Designing a minibinder against a Streptomyces TrkA C-terminal domain-containing protein

The target was a TrkA C-terminal domain-containing protein from Streptomyces, possibly just one domain of it.

Target sequence: MPAATPLISLIEEATGATDTVALLRLSKAGVEVIETAITEVSRAAGHKLGEIELPAGTVVATVVRDGRPTVPGPEVQLLPGDELLLLSHEATEQEIHAAFQ

Starting binder sequence: NSKEEEKLEKLAEKLIEKVKEFLKEYPDLFSDEDIEKIINYFREMAKIQAKSPKNMKLAFIAAFLHFIGKYKKLDEKAEKLLEKFAEVVMKV

The two are predicted to dock like this:
Amino acid sequence: MPAATPLISLIEEATGATDTVALLRLSKAGVEVIETAITEVSRAAGHKLGEIELPAGTVVATVVRDGRPTVPGPEVQLLPGDELLLLSHEATEQEIHAAFQ
Amino acid sequence: NSKEEEKLEKLAEKLIEKVKEFLKEYPDLFSDEDIEKIINYFREMAKIQAKSPKNMKLAFIAAFLHFIGKYKKLDEKAEKLLEKFAEVVMKV
Repeated sequence: MPAATPLISLIEEATGATDTVALLRLSKAGVEVIETAITEVSRAAGHKLGEIELPAGTVVATVVRDGRPTVPGPEVQLLPGDELLLLSHEATEQEIHAAFQ
Repeated sequence: NSKEEEKLEKLAEKLIEKVKEFLKEYPDLFSDEDIEKIINYFREMAKIQAKSPKNMKLAFIAAFLHFIGKYKKLDEKAEKLLEKFAEVVMKV
């Protein structure tokens, strides 16, 4: 990564290596599908999903653990290696990043 | 018990009816067994996620995304199907 944090994020996004990425926009519904990956340095690591303050208009669709989609219950403790799929009609990638990272 | 809870429960019932109608339009993609699994998961997601009418609709779209990710391949057909589903749900 040849430059500051913003350039590193752009390079990682171009290669598909980033913690928070917009995967798909459902244009007619006005909903974005966003993925965020939990790492050992994520502020969300070790916390229960129900403890995370989500941006307005945002829900968790699934928690993928060990390649398996699981129910995103409020008692699910987030662990490094987890990938979350979220739906939002109001939040940006940056706002979702800030909620988990 | 509350009036708000009753309102959300009625919305969930209406959404479940719409989901059944939607899935029956694609019998080659969703068997009767698939439909039952999807409806049961929607009820579970509604209990977990829905705290407002808007979040209820998002929870149903999320449940559908979870289902296709778990039991189907996410490809271009699945993306188009997800978009159609989301449009139907948001109009309720």

All structures and outcomes here were computed predictions, with no experimental check.

1. The first mutant combined G69→A and L82→R. Binder G69 only grazed target P69, while L82 rested on target L26. In this variant, the binder's predicted hold on the target was weaker. A69 found no steady partner, R82 merely brushed target L24 and L26, and contacts with target V33 and T62 were lost. Arginine may have suited that leucine patch poorly, though neither mutation was isolated. The starting binder remained the working design.

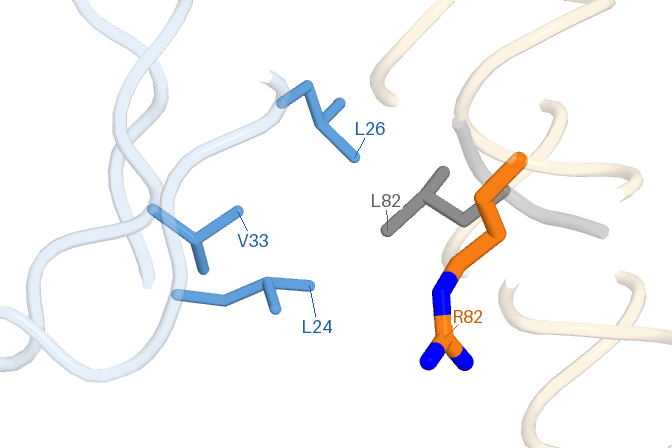
Binder L82→R near target L24, L26 and V33, with the old side chain gray, the new one orange and target residues blue. The close-ups each come from a single predicted structure, whose polar contacts are dashed; some don't hold up in repeat predictions, and the text doesn't count them.

2. Next came I48→L and E79→K, at binder positions touching target G73 and L24, respectively. After these mutations, the binder was predicted to bind more loosely. L48 only skimmed target V71, G73 and P74, while K79 kept its contact and binder E87 gained a salt bridge to target K28. Leucine's different branching may have fitted the target loop less well.

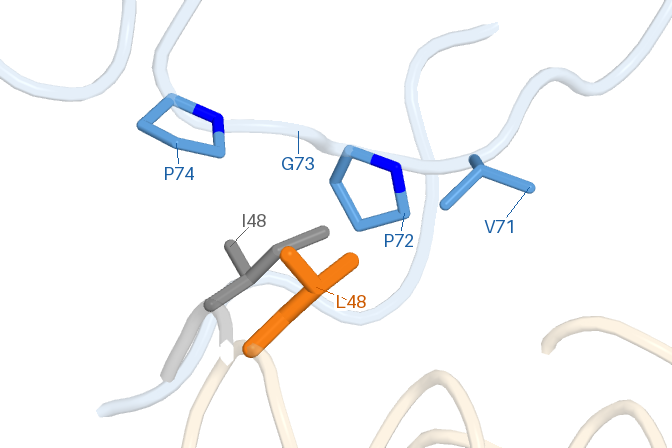
Binder I48→L beside target V71, P72, G73 and P74.

3. L58→K and L65→M changed two leucines in binder helix 3. L58 sat among target V31, G57, V59 and H89, and L65 lay against target V33 and L87. In the prediction, the pair left the binder holding the target far less tightly. No reliable bound arrangement emerged. Burying a lysine charge between valines was a plausible cause.

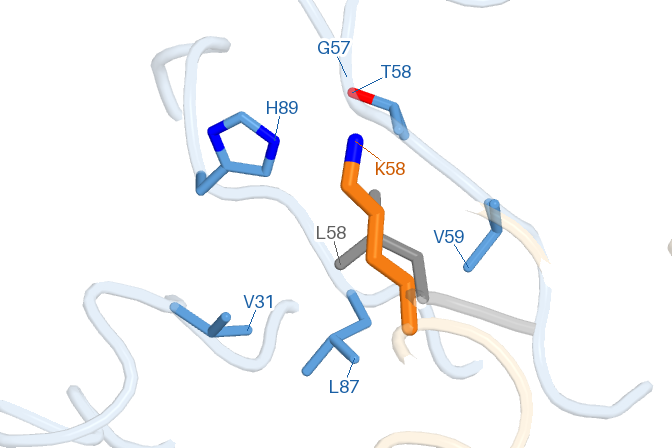
Binder L58→K with target V31, G57, V59 and H89.

4. Q49→Y replaced a helix 2 glutamine that hydrogen bonded to the backbone of target V60. For this mutation, predicted binding was higher. The tyrosine lay against target V59 and V60 and hydrogen bonded to the backbone of target P72. It probably helped by covering nonpolar surface while still satisfying a backbone polar group. This became the working design.

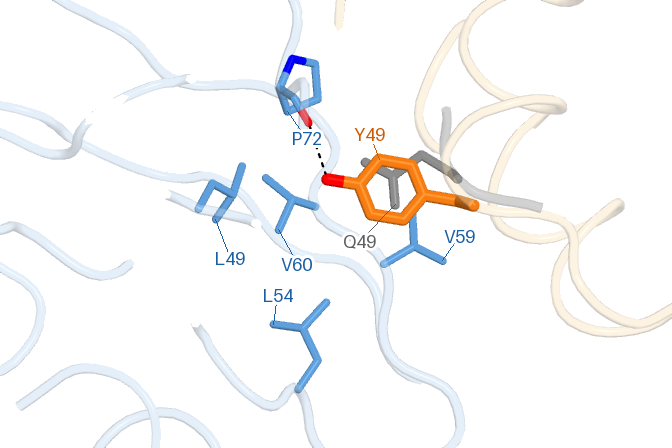
Binder Q49→Y among target L54, V59, V60 and P72.

5. Y49→V was paired with E83→F. Binder Y49 spanned target V59, V60 and P72, and E83 leaned on target L26. In this variant, the modelled hold was much weaker, and the binder could not be placed with confidence. Valine lacks tyrosine's reach and hydroxyl, which could explain it, although the bulky phenylalanine may also have interfered.

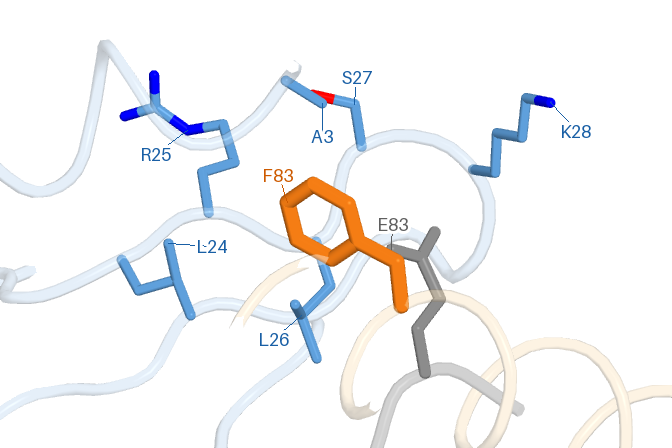
Binder E83→F near target L24, L26, S27 and K28.

6. A12→I in binder helix 1 and A50→G in a binder loop changed two alanines with no lasting target contact. After these mutations, the binder was expected to bind tighter. Neither new residue made steady contact either, so the contacts did not explain the gain. Altered internal packing or loop geometry was a possibility. Both mutations joined the working design.

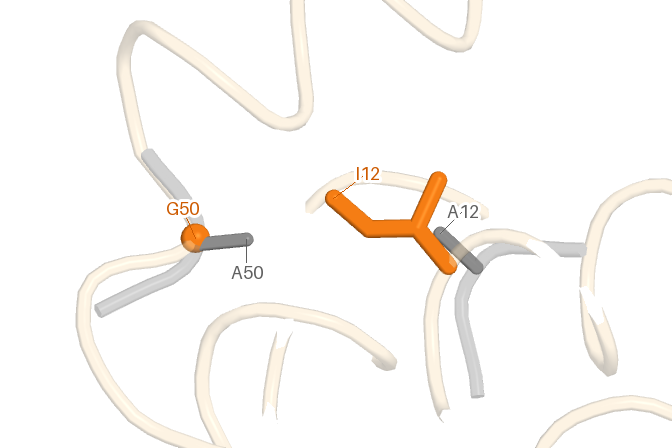
Binder A12→I and A50→G, with no target residue near enough to draw.

7. M45→N and Y49→N put two asparagines into helix 2. Binder M45 had touched target P72, alongside Y49 on target V59, V60 and P72. The pair was predicted to leave the binder less tightly bound. N45 had no stable partner, and N49 retained only target V59. These short polar side chains probably could not cover the same surface.

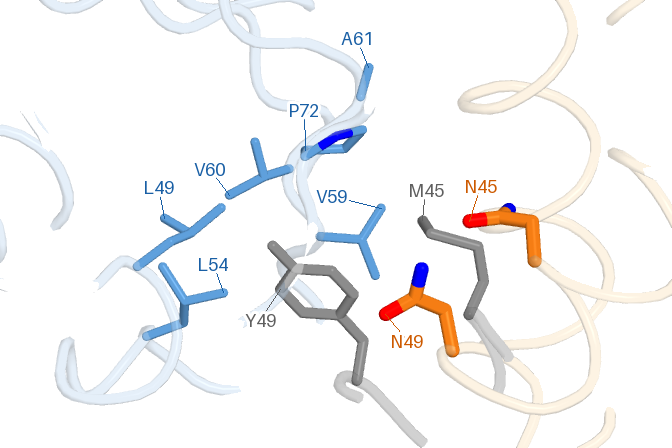
Binder M45→N and Y49→N with target V59, V60, A61 and P72.

8. L58→F put an aromatic ring where leucine met target V31, G57, V59 and H89. For this mutant, computed binding was far lower. Phenylalanine kept only target V31 and H89. Binder E87 also lost its salt bridge to target K28, and binder M90 left target H89. Hydrophobicity alone seemed insufficient, and the larger ring may have shifted the binder.

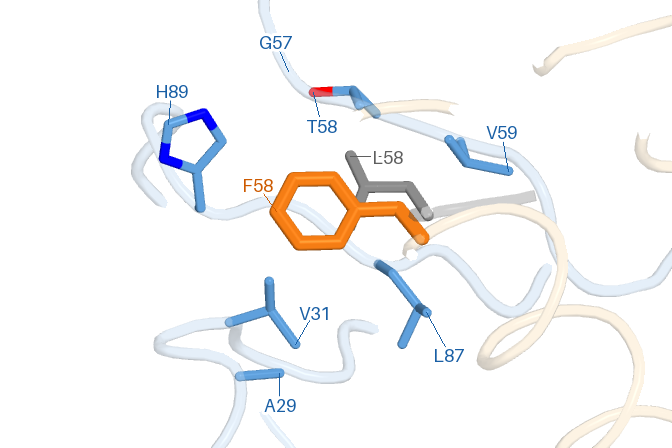
Binder L58→F among target V31, G57, V59 and H89.

9. K54→E reversed the charge of a binder residue lying against target H89. In this variant, the predicted hold was essentially unchanged. The glutamate kept that contact and added a hydrogen bond to the histidine, while binder M90 lost touch with it. Charge here apparently mattered little, and the working design kept K54.

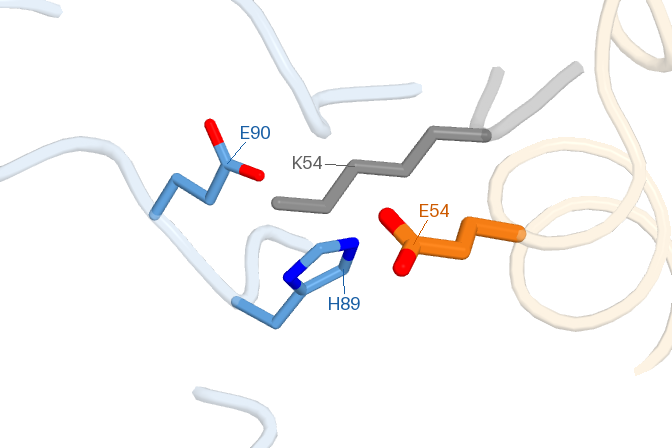
Binder K54→E beside target H89 and E90.

10. N55→G and L58→V shortened two helix 3 residues. Binder N55 lightly touched target G57, T58 and V59, next to L58 in its site between target V31 and V59. After these mutations, the binder was predicted to bind much more loosely. G55 had no steady contact, and V58 met target V59, L87 and H89 but missed V31 and G57. Valine was probably too short, and glycine may also have destabilized the helix.

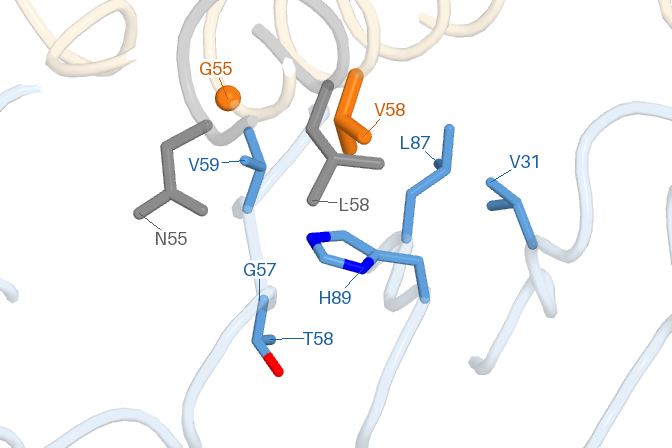
Binder N55→G and L58→V with target V31, G57, V59, L87 and H89.

11. K54→Q came with H66→L. Binder K54 touched target H89, while H66 hydrogen bonded to target T62 and rested on target P69. As modelled, the pair left the binder bound about as tightly. Q54 hydrogen bonded to target H89, and L66 lay along target P69, T70 and V71. That packing may have offset the missing bond to target T62 and losses elsewhere, including the salt bridge to target K28. Neither mutation was kept.

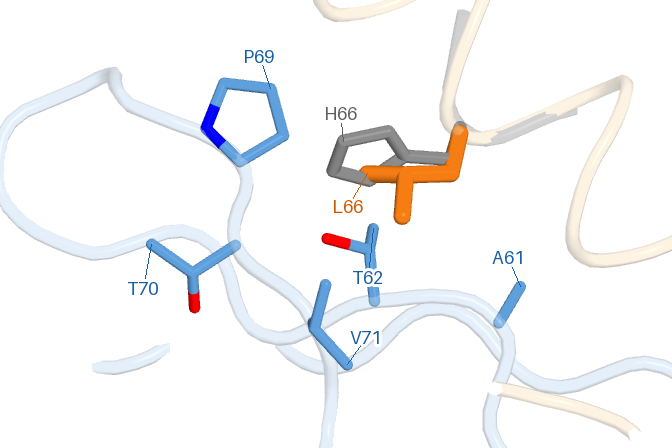
Binder H66→L near target T62, P69, T70 and V71.

12. I48→V and H66→Q changed binder residues that touched target P74 and target T62 and P69, respectively. For this pair, predicted binding was lower. V48 still met target P74, and Q66 kept the hydrogen bond to target T62 but left P69. Binder L65 lost target A61, and the salt bridge to target K28 disappeared. Packing at binder position 66 may have mattered more than hydrogen bonding, though the valine could have contributed.

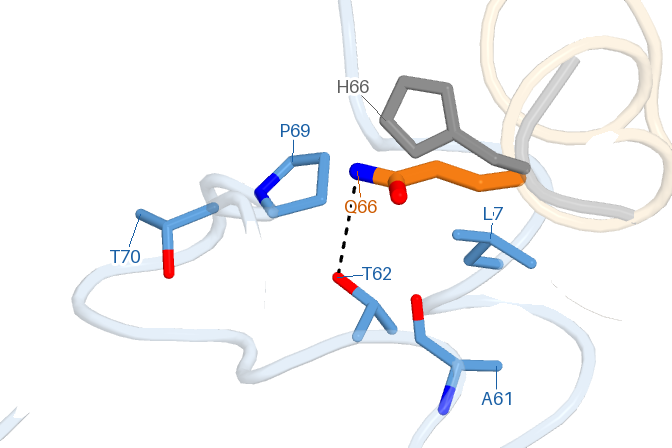
Binder H66→Q near target T62, P69 and T70, with the old binder laid onto the new pose.

13. K54→A was combined with A62→L. Binder K54 met target H89, and A62 sat against target A61 and L87. In this variant, the computed hold was far weaker, with no trustworthy placement of the binder. Since position 54 had tolerated other substitutions, the likelier cause was leucine crowding a spot where the helix ran close to the target's strands.

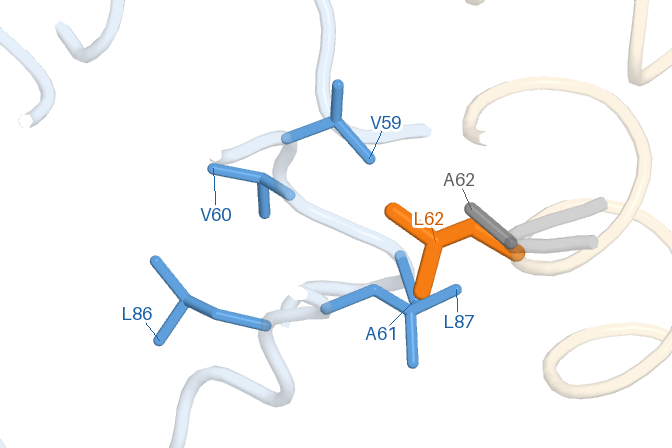
Binder A62→L near target V59, A61 and L87, with the mutant laid onto the earlier design's pose.

14. L58→H placed a polar ring where leucine contacted target V31, G57, V59 and H89. After this mutation, the binder was expected to bind far more loosely. Like phenylalanine, histidine kept only target V31 and H89, and binder I48 and M90 lost target P74 and H89, respectively. A flat ring apparently could not reproduce leucine's branched fit.

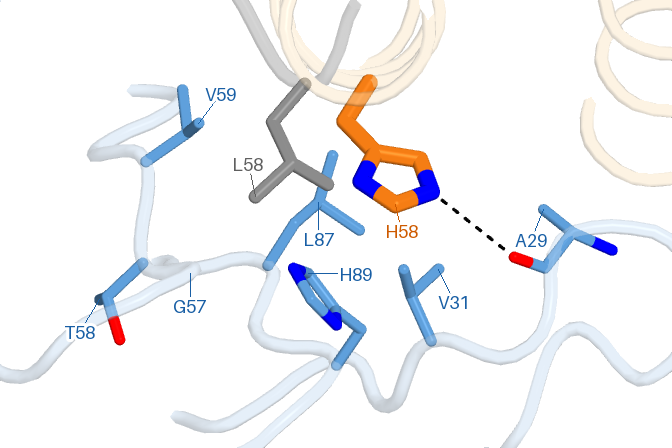
Binder L58→H among target V31, G57, V59 and H89.

15. Y49→M exchanged the tyrosine that covered target V59 and V60 and bonded to the backbone of target P72. The mutation was predicted to leave the binder much less tightly bound. Methionine touched all three but made no hydrogen bond, and binder L58, L65 and M90 lost contacts elsewhere. Tyrosine's rigid ring and hydroxyl may therefore have helped position the whole interface.

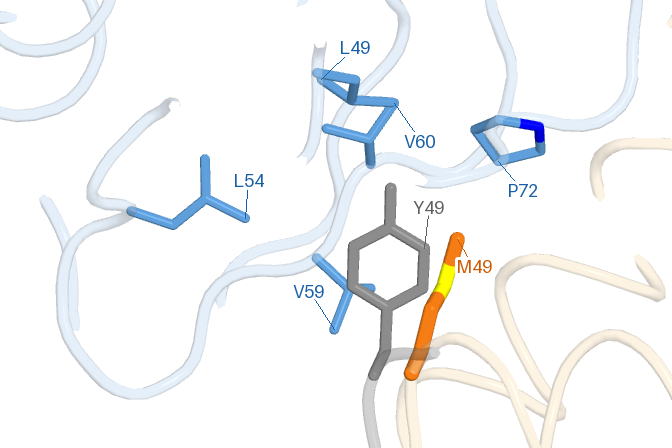
Binder Y49→M with target L54, V59, V60 and P72.

16. L65→M was paired with E79→D. Binder L65 covered target V33, A61, L85 and L87, while E79 touched target L24. For this mutant, predicted binding held about steady. M65 retained all but target L85, D79 stayed on target L24, and binder A62 lost target L87. Methionine seemed an adequate hydrophobic substitute, which pointed to L58→K as the main problem in the third mutant. The working design stayed as it was.

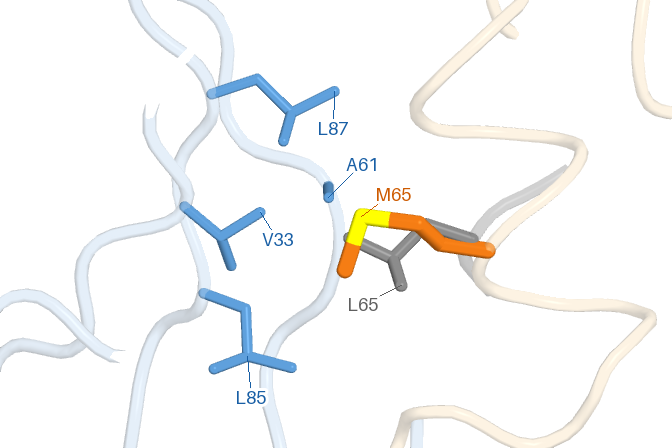
Binder L65→M against target V33, A61, L85 and L87.

17. M45→H and E79→I changed binder residues resting on target P72 and L24, respectively. In this variant, the modelled hold was stronger. H45 kept target P72 and added both packing and a backbone hydrogen bond with target A61, while I79 stayed on target L24. Binder H66 gained target V71, although E87 lost its salt bridge and M90 left target H89. The new hydrogen bond, the nonpolar partner for target L24, or both could have helped. Both mutations entered the working design.

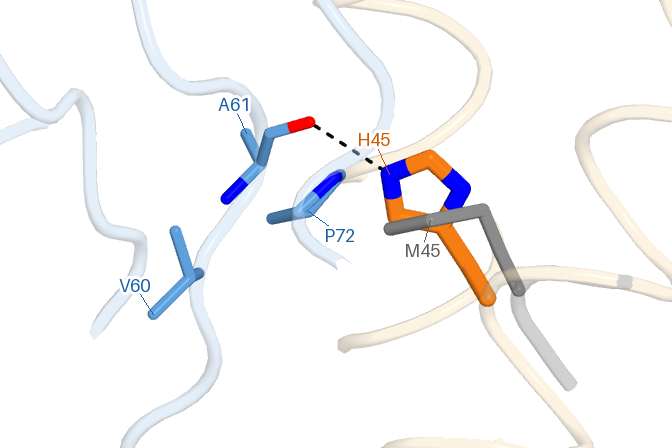
Binder M45→H beside target V60, A61 and P72.

18. Y49→Q restored the starting residue, where tyrosine now touched target L54, V59, V60 and P72 and bonded to the proline's backbone. After this mutation, the binder was predicted to bind much more loosely. Glutamine touched target V59 and V60 and regained its bond to the V60 backbone, but missed target L54 and P72. Binder K70 also left target P69. Tyrosine's broader reach again seemed important.

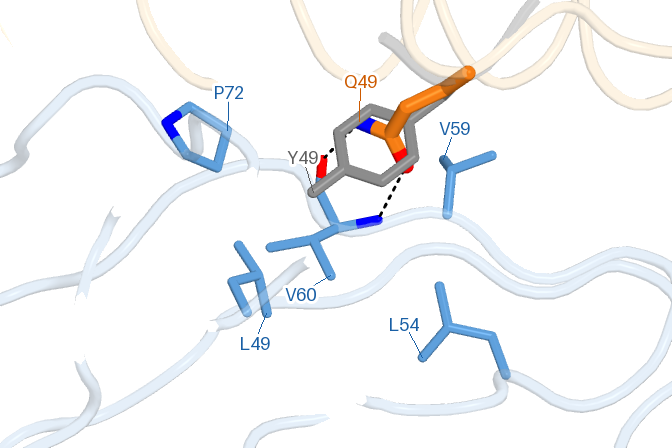
Binder Y49→Q among target L54, V59, V60 and P72.

19. G69→L added a side chain where binder helix 3 had scarcely reached target P69. For this mutation, computed binding was higher. Leucine extended to target L85, probably burying nonpolar surface that glycine could not reach, and it may also have steadied the helix. The mutation was kept.

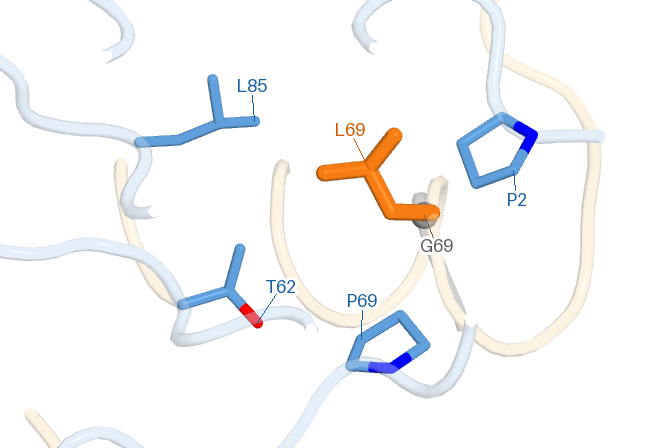
Binder G69→L near target T62, P69 and L85.

The best design carried A12→I, M45→H, Q49→Y, A50→G, G69→L and E79→I. It was predicted to bind far better than the starting binder, with a confidently modelled interface.

Final binder sequence: NSKEEEKLEKLIEKLIEKVKEFLKEYPDLFSDEDIEKIINYFREHAKIYGKSPKNMKLAFIAAFLHFILKYKKLDEKAIKLLEKFAEVVMKV

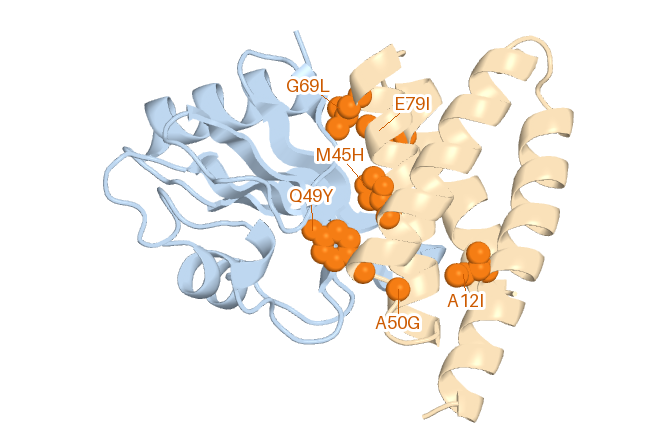
The final complex, with the target pale blue, the binder pale orange and side chains that differ from the start as orange spheres.

Overall, the predictions favored closely fitted nonpolar side chains over the target's strands, supported by hydrogen bonds to its backbone. The clearest preferences were binder L58, between target V31 and V59, and binder Y49, spanning target L54, V59, V60 and P72. Every mutant that replaced either one fared worse. Along binder helix 3, the predictions also favored leucine at 69 and, judging from paired mutations, a small residue at 62, leucine or methionine at 65, and a side chain at 66 able to lie against target P69. Binder H45 and I79 were favored as a pair, as were I12 and G50 without steady target contact, while position 54 accepted either charge.

The predictions argued against rings at binder position 58 and against giving up tyrosine's combination of ring and hydrogen bond at 49. Less directly, they also argued against lysine or valine at 58, bulk at 62, arginine at 82 and replacing the isoleucine at 48.